# An antibody Fv on the strand face of a cupin domain protein

The target is a cupin domain-containing protein from Pseudomonadota, and the chain shown may be one domain of it. Cupins are a large family built around a β-barrel.

Target sequence: MVTFPPNGYTPAHRHPGSVNAVVLEGTVRSQMEGGPPTAYTVGQTWFEAPRALHMFAENPDPVHPAKLLATFVADTNCGPLMLPPDEN

The binder is an antibody Fv, a heavy chain (H:) paired with a light chain (L:).

Starting design: VH: QVQLVQSGAEVKKPGASVKVSCRASGYTITESDVSWVRQAPGQGLEWMGWIRPISGSTDYSQKLQGRVTMTTDTSTNTVYMELRTLQSDDTAVYYCARSDSLGGFIFTDDGMAVWGQGTTVTVSS VL: DVVMTQSPLSLPVTLGQPASISCRSSQSLVDIFGYTLLNWFQQGPGQSPRRLIYKVSNRSSGVPDRFSGSGSGTDFTLKISRVEAEDVGVYYCMQDAHSPYTFGGGTKVEIK

Structure prediction before any mutation:
Amino acid sequence: MVTFPPNGYTPAHRHPGSVNAVVLEGTVRSQMEGGPPTAYTVGQTWFEAPRALHMFAENPDPVHPAKLLATFVADTNCGPLMLPPDEN
Amino acid sequence: QVQLVQSGAEVKKPGASVKVSCRASGYTITESDVSWVRQAPGQGLEWMGWIRPISGSTDYSQKLQGRVTMTTDTSTNTVYMELRTLQSDDTAVYYCARSDSLGGFIFTDDGMAVWGQGTTVTVSS
Amino acid sequence: DVVMTQSPLSLPVTLGQPASISCRSSQSLVDIFGYTLLNWFQQGPGQSPRRLIYKVSNRSSGVPDRFSGSGSGTDFTLKISRVEAEDVGVYYCMQDAHSPYTFGGGTKVEIK
Repeated sequence: MVTFPPNGYTPAHRHPGSVNAVVLEGTVRSQMEGGPPTAYTVGQTWFEAPRALHMFAENPDPVHPAKLLATFVADTNCGPLMLPPDEN
Repeated sequence: QVQLVQSGAEVKKPGASVKVSCRASGYTITESDVSWVRQAPGQGLEWMGWIRPISGSTDYSQKLQGRVTMTTDTSTNTVYMELRTLQSDDTAVYYCARSDSLGGFIFTDDGMAVWGQGTTVTVSS
Repeated sequence: DVVMTQSPLSLPVTLGQPASISCRSSQSLVDIFGYTLLNWFQQGPGQSPRRLIYKVSNRSSGVPDRFSGSGSGTDFTLKISRVEAEDVGVYYCMQDAHSPYTFGGGTKVEIK
């Protein structure tokens, strides 16, 4: 469960495994490398392939929080689930 | 060392536009949000809005909505603020200010940690 | 809009003596994580503002420990334990809990 405060965001990052994200509350604007920035609302999802660059995810609402559920599929002992954007 | 260097003073007539630049060094502008704050002569500080360079998102003060546009140029590591339809009460020193992240997974606007030197904009007929 | 009210507007002080500045917000500044988003800035004569304190009581890097912030709810205080000549200038509180972000009217600190 990831909660974004008003205007909150994640910087560029990667994950060691795949991620399925579903928005549970509010709106999350997200961009994967190679794709357009896209606004996701409740019930909408996106996929992150292993080690794909996630440019940002943000709550564009200046007043209300947003929430998403991130489901990771990764090998055991894969290390940190958040990796720097330039790790290859 | 993190620095923000702004463009030089401007003199404008009412109805004109001004575009102030804020060039960053010591960090990459996509790492944090940048706010713009102005200060009329002898007055306090007024927040104008912020831009998030990584996403292009902005939040403008409602007072200025429709007259202000903030943009970035990542190739020059520079943030811009343009104020249109200038009036005499837009005479002020304009500052850019960088937020910093103070840890954690989710970044928020953590106040205006590092400030530019200011740009004086004078609007007179 | 959140109104930030500072007092006093002018604060003449003697070198080496303490100084205290009050700030009150018209609304709670507590975010969904329980942080209170109240900041203090100092602007020396002819200078850009600089941040002294964030989240009520945390000193920014390079800020001397003679500066301290406190408060809760809607009432906040900046204290300077022993005023030095370099502390002259105008002090502003600021909230970044609610858009639009707003500053207090300022408190001018000067040596008498």

Residues are numbered sequentially along each chain, not by an antibody scheme. All structures and outcomes below are computed: they come from a structure prediction model's view of the interface, and no experiment has confirmed them.

In the starting design, the heavy chain does most of the work. In CDR-H2, H:Arg52 forms a salt bridge with target Glu58 and its side chain hydrogen-bonds to the backbone of target Asn7. H:Ser55 and H:Ser57 hydrogen-bond around target Arg29 and Glu58, while H:Trp50 and H:Ile54 pack nearby. CDR-H3 lays H:Phe105, H:Ile106 and H:Phe107 over an apolar stretch from target Val2 to Pro11. The light chain adds L:Ile32 and L:Phe33, against target Thr3 and Pro5.

## 1. H:Glu31→Ser, H:Asp33→Ser and L:Ile32→Gln

This design, with three edits, ranks far worse, and the parent stays. In the parent, H:Glu31 hydrogen-bonds to target Tyr9 through its backbone, H:Asp33 only grazes Tyr9, and L:Ile32 packs on target Thr3, Pro5 and Pro65. The variant has no pose reliable enough to read. A likely contributor is polar glutamine replacing an apolar side chain beside two prolines, but the edits are not separated.

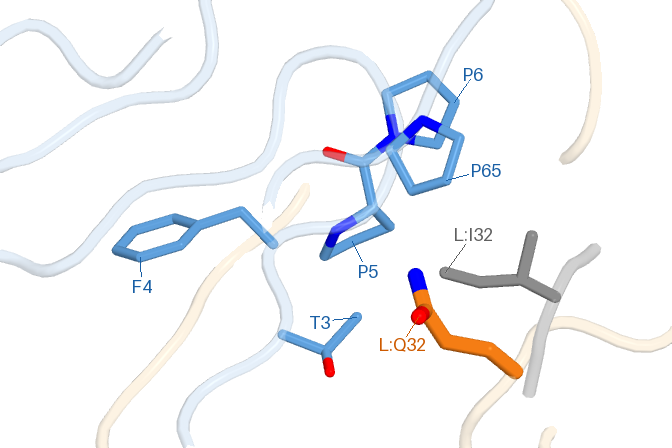
L:Ile32→Gln, with the old side chain in gray, the new one in orange, and target Thr3, Phe4, Pro5, Pro6 and Pro65 in blue. Here and below, any dashes link polar atoms that lie close in one sampled model; the discussion ignores those that don't recur across predictions.

## 2. H:Ser32→Ala, H:Ser55→Pro and H:Phe105→Tyr

The predicted effect of this trio is strongly negative, so the parent is unchanged. H:Ser32 has little contact to lose. H:Ser55 has more: a backbone hydrogen bond to target Arg29, a hydrogen bond to Glu58 and packing on Phe56. H:Phe105 packs on target Val2, Thr10 and Met82. Proline cannot supply serine's hydroxyl, which may matter here, though the blame cannot be divided and the new contacts are unresolved.

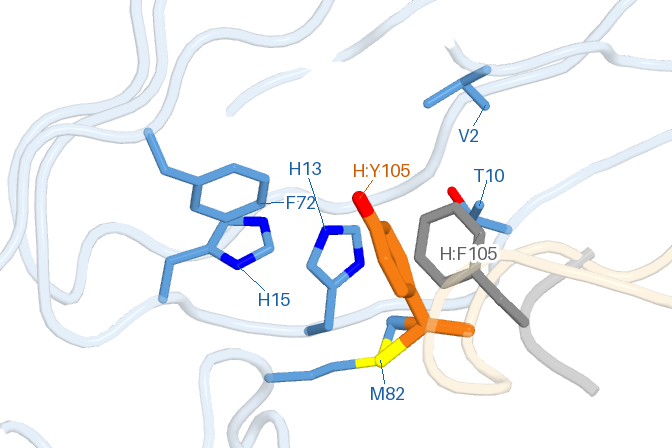
H:Phe105→Tyr near target Val2, Thr10, His13, His15, Phe72 and Met82.

## 3. H:Ser55→Val

Made alone, this edit is predicted to be severely damaging; the parent carries on. The serine sits between target Arg29, Phe56 and Glu58, hydrogen-bonding to both charged residues. Valine is close in size but has no polar group, so the probable cost is an unsatisfied Glu58. The model offers no trustworthy placement for the valine itself.

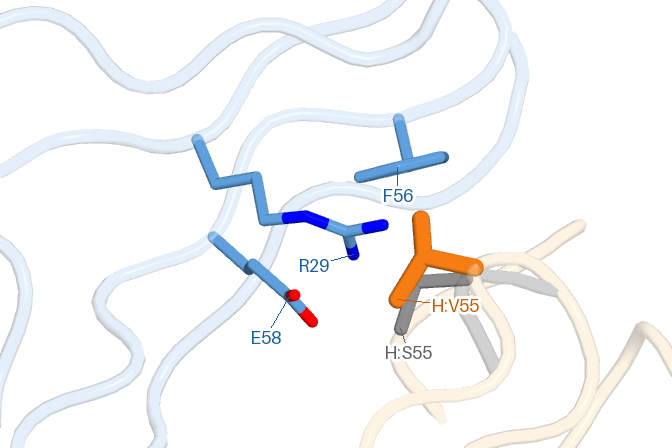
H:Ser55→Val laid onto the earlier design's pose, with target Arg29, Phe56 and Glu58.

## 4. H:Ser57→Tyr, H:Ile106→Met and H:Thr108→Ser

This combination is expected to be a much weaker binder, and it is not carried forward. H:Ser57 hydrogen-bonds to target Arg29 and Glu58, H:Ile106 packs on Phe4, Pro5 and Gly8, and H:Thr108 packs on Pro5. Tyrosine keeps a hydroxyl but is far bulkier than serine, so crowding is a reasonable suspicion. With three edits and no dependable pose, it remains only that.

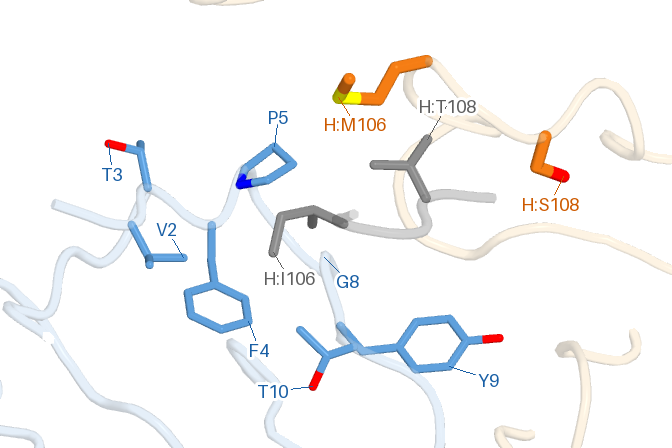
H:Ile106→Met and H:Thr108→Ser laid onto the earlier design's pose, with target Val2, Thr3, Phe4, Pro5, Gly8, Tyr9 and Thr10.

## 5. L:Phe33→Leu

This single edit in CDR-L1 is expected to help, and the design becomes the new parent. The phenylalanine packs on target Thr3 and Pro5; the leucine is modelled against Pro5 alone. Fewer contacts do not explain a gain. Perhaps a smaller apolar side chain simply fits this edge more comfortably.

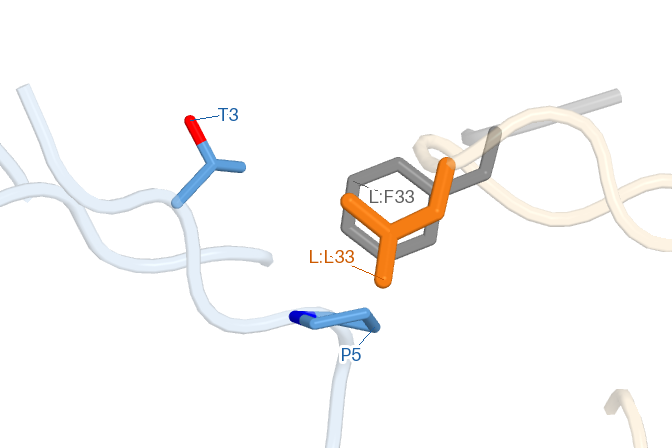
L:Phe33→Leu beside target Thr3 and Pro5.

## 6. H:Ile54→Phe and H:Ser55→Phe

Two neighboring CDR-H2 residues become phenylalanine, and the design ranks far worse than the parent, which stays. H:Ile54 packs on target Phe56, while H:Ser55 again joins Arg29, Phe56 and Glu58. The second edit puts a large apolar ring where a small polar side chain met a charge, a plausible source of harm. What H:Ile54→Phe does by itself is unknown, since no clear pose emerges.

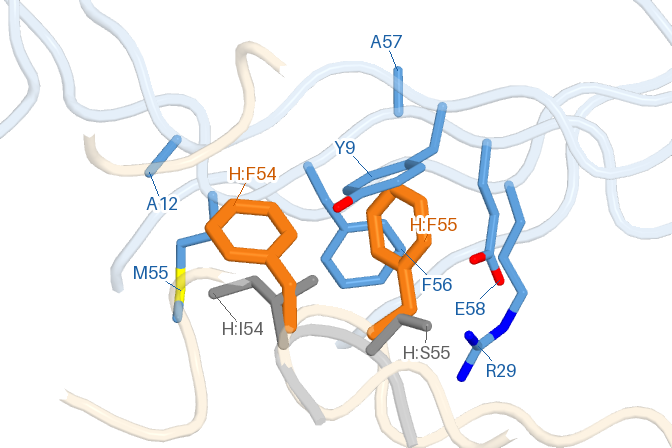
H:Ile54→Phe and H:Ser55→Phe laid onto the earlier design's pose, with target Tyr9, Ala12, Arg29, Met55, Phe56, Ala57 and Glu58.

## 7. H:Asp33→Trp, H:Ser55→Met and H:Ile106→Phe

The prediction for these three edits is heavily unfavorable, and the parent is kept. H:Asp33 lies at the margin of target Tyr9, H:Ser55 holds its polar contacts with Arg29 and Glu58, and H:Ile106 packs on Phe4 and Gly8. All three replacements are large and mostly apolar, so poor fit may be to blame, with methionine also giving up serine's hydroxyl. The replacement contacts cannot be assigned.

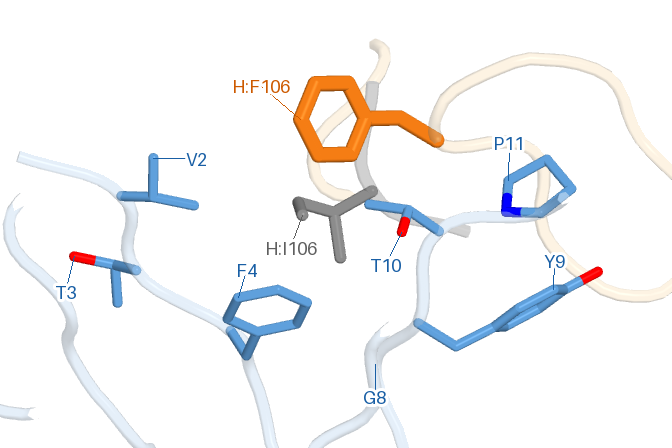
H:Ile106→Phe near target Val2, Thr3, Phe4, Gly8, Tyr9, Thr10 and Pro11.

## 8. H:Phe107→Trp

This edit is predicted to be tolerated: the design ranks about level with the parent, which therefore stays. Both side chains pack on target Tyr9 and Pro11, and both residues keep a backbone-to-backbone hydrogen bond with Tyr9. One aromatic ring system replaces another, which probably accounts for the small difference.

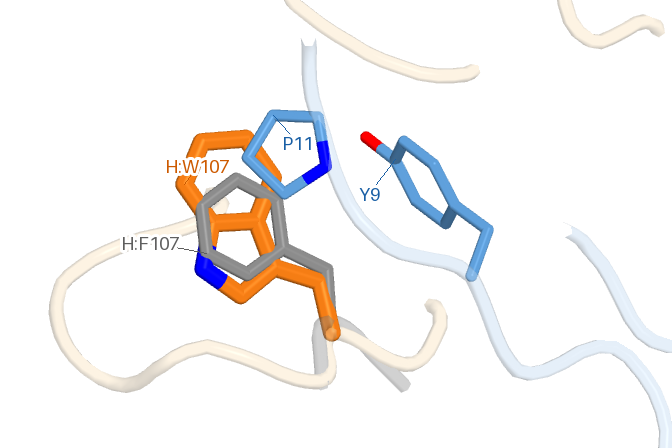
H:Phe107→Trp beside target Tyr9 and Pro11.

## 9. H:Leu102→Gly and L:Ile32→Val

Together these edits are predicted to be strongly advantageous, and they define the new parent. H:Leu102 has no steady contact with the target, and neither does its glycine replacement. L:Val32 packs on the same target residues as the isoleucine did: Thr3, Pro5 and Pro65. The contacts therefore do not explain the size of the gain, nor say which edit drives it.

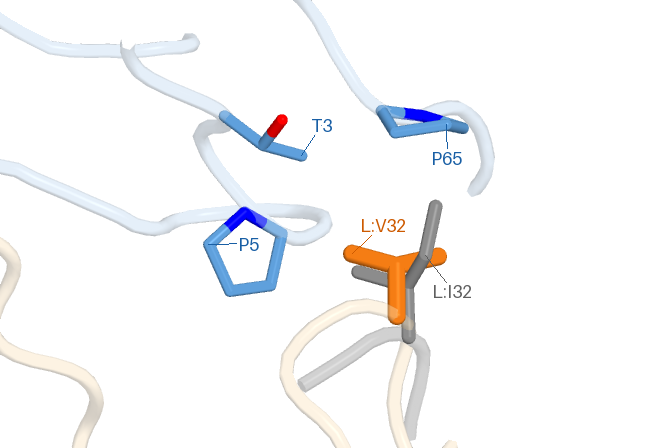
L:Ile32→Val beside target Thr3, Pro5 and Pro65.

## 10. H:Ser57→Trp

Tested alone, this edit is expected to hurt badly, and the parent remains. In this parent, H:Ser57 hydrogen-bonds to target Glu58. Tryptophan is much larger and mainly apolar, so it probably crowds a place that suits a compact polar residue. Its own contacts are not confidently modelled.

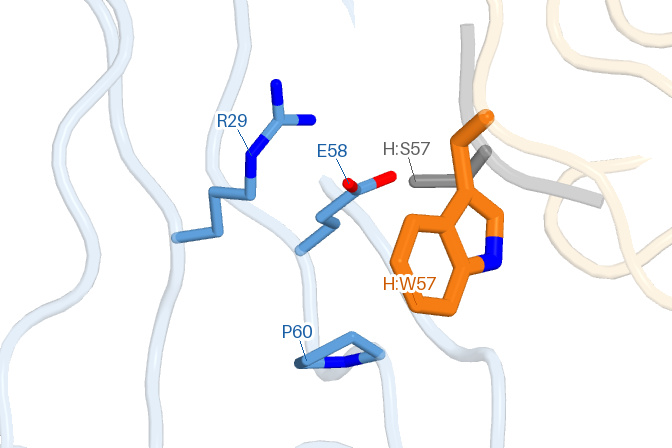
H:Ser57→Trp laid onto the earlier design's pose, with target Arg29, Glu58 and Pro60.

## 11. H:Ser55→Tyr, H:Ile106→Leu and H:Phe107→Leu

This design ranks far below the parent and is dropped. H:Ser55 still bridges target Arg29, Phe56 and Glu58; H:Ile106 packs on Val2, Phe4 and Pro5; H:Phe107 covers Tyr9 and Pro11. Tyrosine retains a hydroxyl, but its bulk may be too much at position 55. Losing the aromatic ring at 107 could also contribute; without a settled pose, the shares stay open.

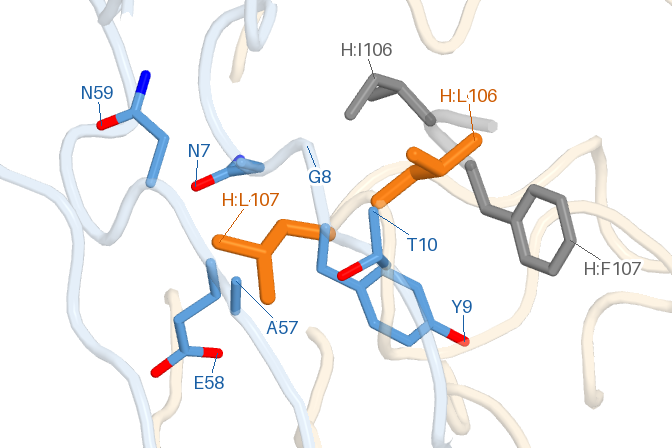
H:Ile106→Leu and H:Phe107→Leu laid onto the earlier design's pose, with target Asn7, Gly8, Tyr9, Thr10, Ala57, Glu58 and Asn59.

## 12. H:Gly103→Ser, H:Gly104→Ile and H:Ile106→Pro

This CDR-H3 rewrite is predicted to be advantageous and becomes the parent. The two glycines had no steady target contacts. Now H:Ser103 packs on target Tyr9, and H:Ile104 packs on Phe4, Pro5, Gly8 and Thr10 while pairing with Tyr9 through its backbone. H:Pro106 gives up the old isoleucine's contacts, and H:Phe107 loses its contacts with Tyr9. Elsewhere, H:Gly102 gains a backbone hydrogen bond with Tyr9, and H:Phe105 moves from Val2 toward Pro11 and His13. The apolar role seems to pass from position 106 to 104, though the edits work as a set.

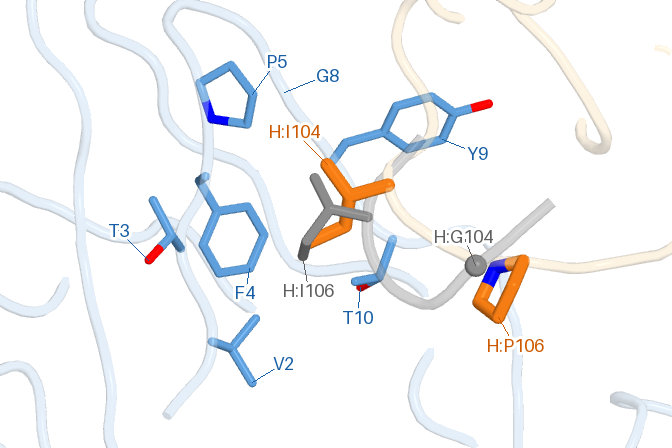
H:Gly104→Ile and H:Ile106→Pro, with the old binder laid onto the new pose, near target Val2, Thr3, Phe4, Pro5, Gly8, Tyr9 and Thr10.

## 13. H:Arg52→Met

By itself, this edit is predicted to be very damaging, and the parent holds. H:Arg52 forms the salt bridge with target Glu58, hydrogen-bonds to the backbone of Asn7 and packs on Tyr9. Methionine is also long but carries no charge, so loss of the ionic partner is the likeliest reason. No firm pose shows what it touches instead.

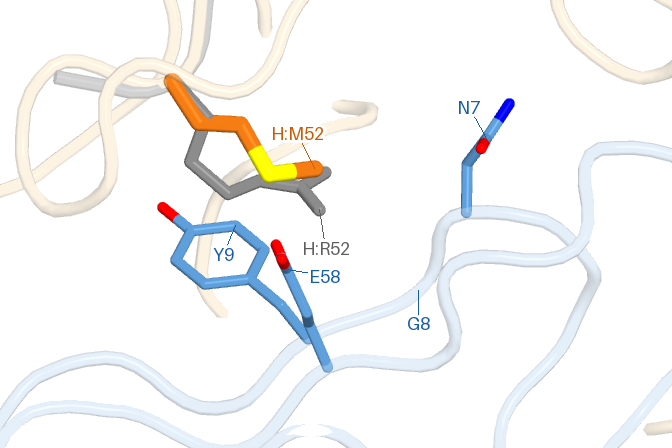
H:Arg52→Met laid onto the earlier design's pose, with target Asn7, Gly8, Tyr9 and Glu58.

## 14. H:Ser57→Gly, H:Asp59→Thr and L:Leu33→Gly

The predicted effect of this trio is sharply negative, and the parent is retained. H:Gly57 no longer reaches target Glu58, and L:Gly33 abandons Thr3 and Pro5. At position 59, both residues make only marginal contact with Asn7. Removing two contacting side chains plausibly explains the drop, but their separate costs are unknown.

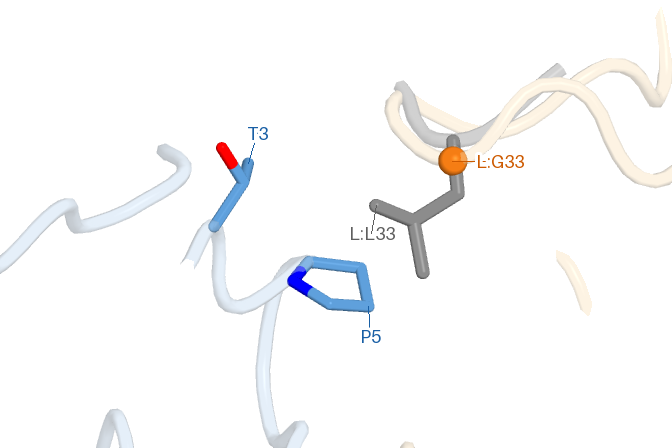
L:Leu33→Gly beside target Thr3 and Pro5.

## 15. H:Ser99→Asp, H:Asp100→Gly and H:Gly102→Leu

This set is expected to give a stronger binder, and it is carried forward. Positions 99 and 100 have no steady target contact before or after. H:Leu102 keeps the glycine's backbone hydrogen bond with target Tyr9 and adds packing on Asn7 and Tyr9. That added apolar contact may help, although the other two edits could matter indirectly.

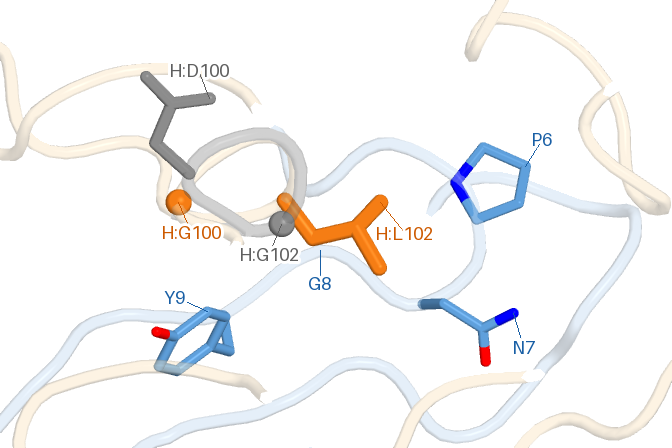
H:Asp100→Gly and H:Gly102→Leu near target Pro6, Asn7, Gly8 and Tyr9.

## The final design and what this target wants

The last design is the overall best, predicted to be far better than the start, with a confidently modelled interface.

Final design: VH: QVQLVQSGAEVKKPGASVKVSCRASGYTITESDVSWVRQAPGQGLEWMGWIRPISGSTDYSQKLQGRVTMTTDTSTNTVYMELRTLQSDDTAVYYCARDGSLSIFPFTDDGMAVWGQGTTVTVSS VL: DVVMTQSPLSLPVTLGQPASISCRSSQSLVDVLGYTLLNWFQQGPGQSPRRLIYKVSNRSSGVPDRFSGSGSGTDFTLKISRVEAEDVGVYYCMQDAHSPYTFGGGTKVEIK

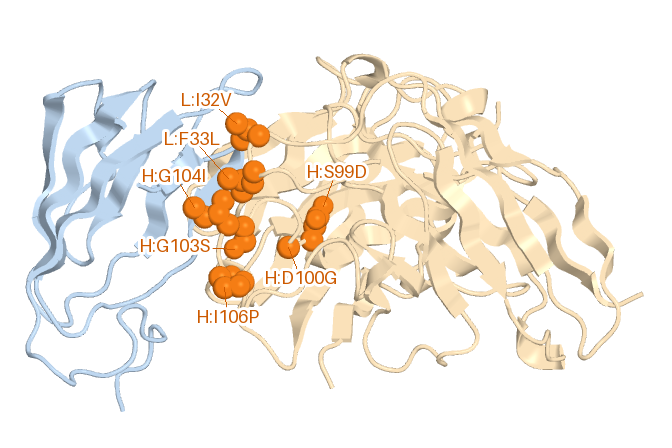
The whole final complex, with the target in pale blue, the binder in pale orange, and side chains that differ from the start as orange spheres.

The predictions favor a charged and polar CDR-H2 facing target Glu58. Position H:52 wants arginine; methionine alone is predicted to be very costly. H:55 wants serine: valine fails alone, and proline, phenylalanine, methionine and tyrosine all appear in poorly ranked sets. H:57 also favors serine, since tryptophan fails alone and tyrosine and glycine fare badly in company. Avoid bulk at both serines, and do not assume that a hydroxyl on a large ring will compensate.

CDR-H3 should cover target Tyr9 and the neighboring strand with apolar side chains and backbone hydrogen bonds. The final loop uses leucine at H:102, isoleucine at H:104 and phenylalanine at H:105. These choices belong together: glycine at 102 was part of an earlier gain, and proline at 106 succeeded only alongside isoleucine at 104. At H:107, tryptophan was as good as phenylalanine before the loop was rebuilt.

On the light chain, the predictions favor modest apolar side chains against target Thr3 and Pro5: leucine at L:33, supported by a single edit, and valine at L:32, supported only in combination. Polar glutamine at L:32 and bare glycine at L:33 are best avoided, though each was tried only with other edits.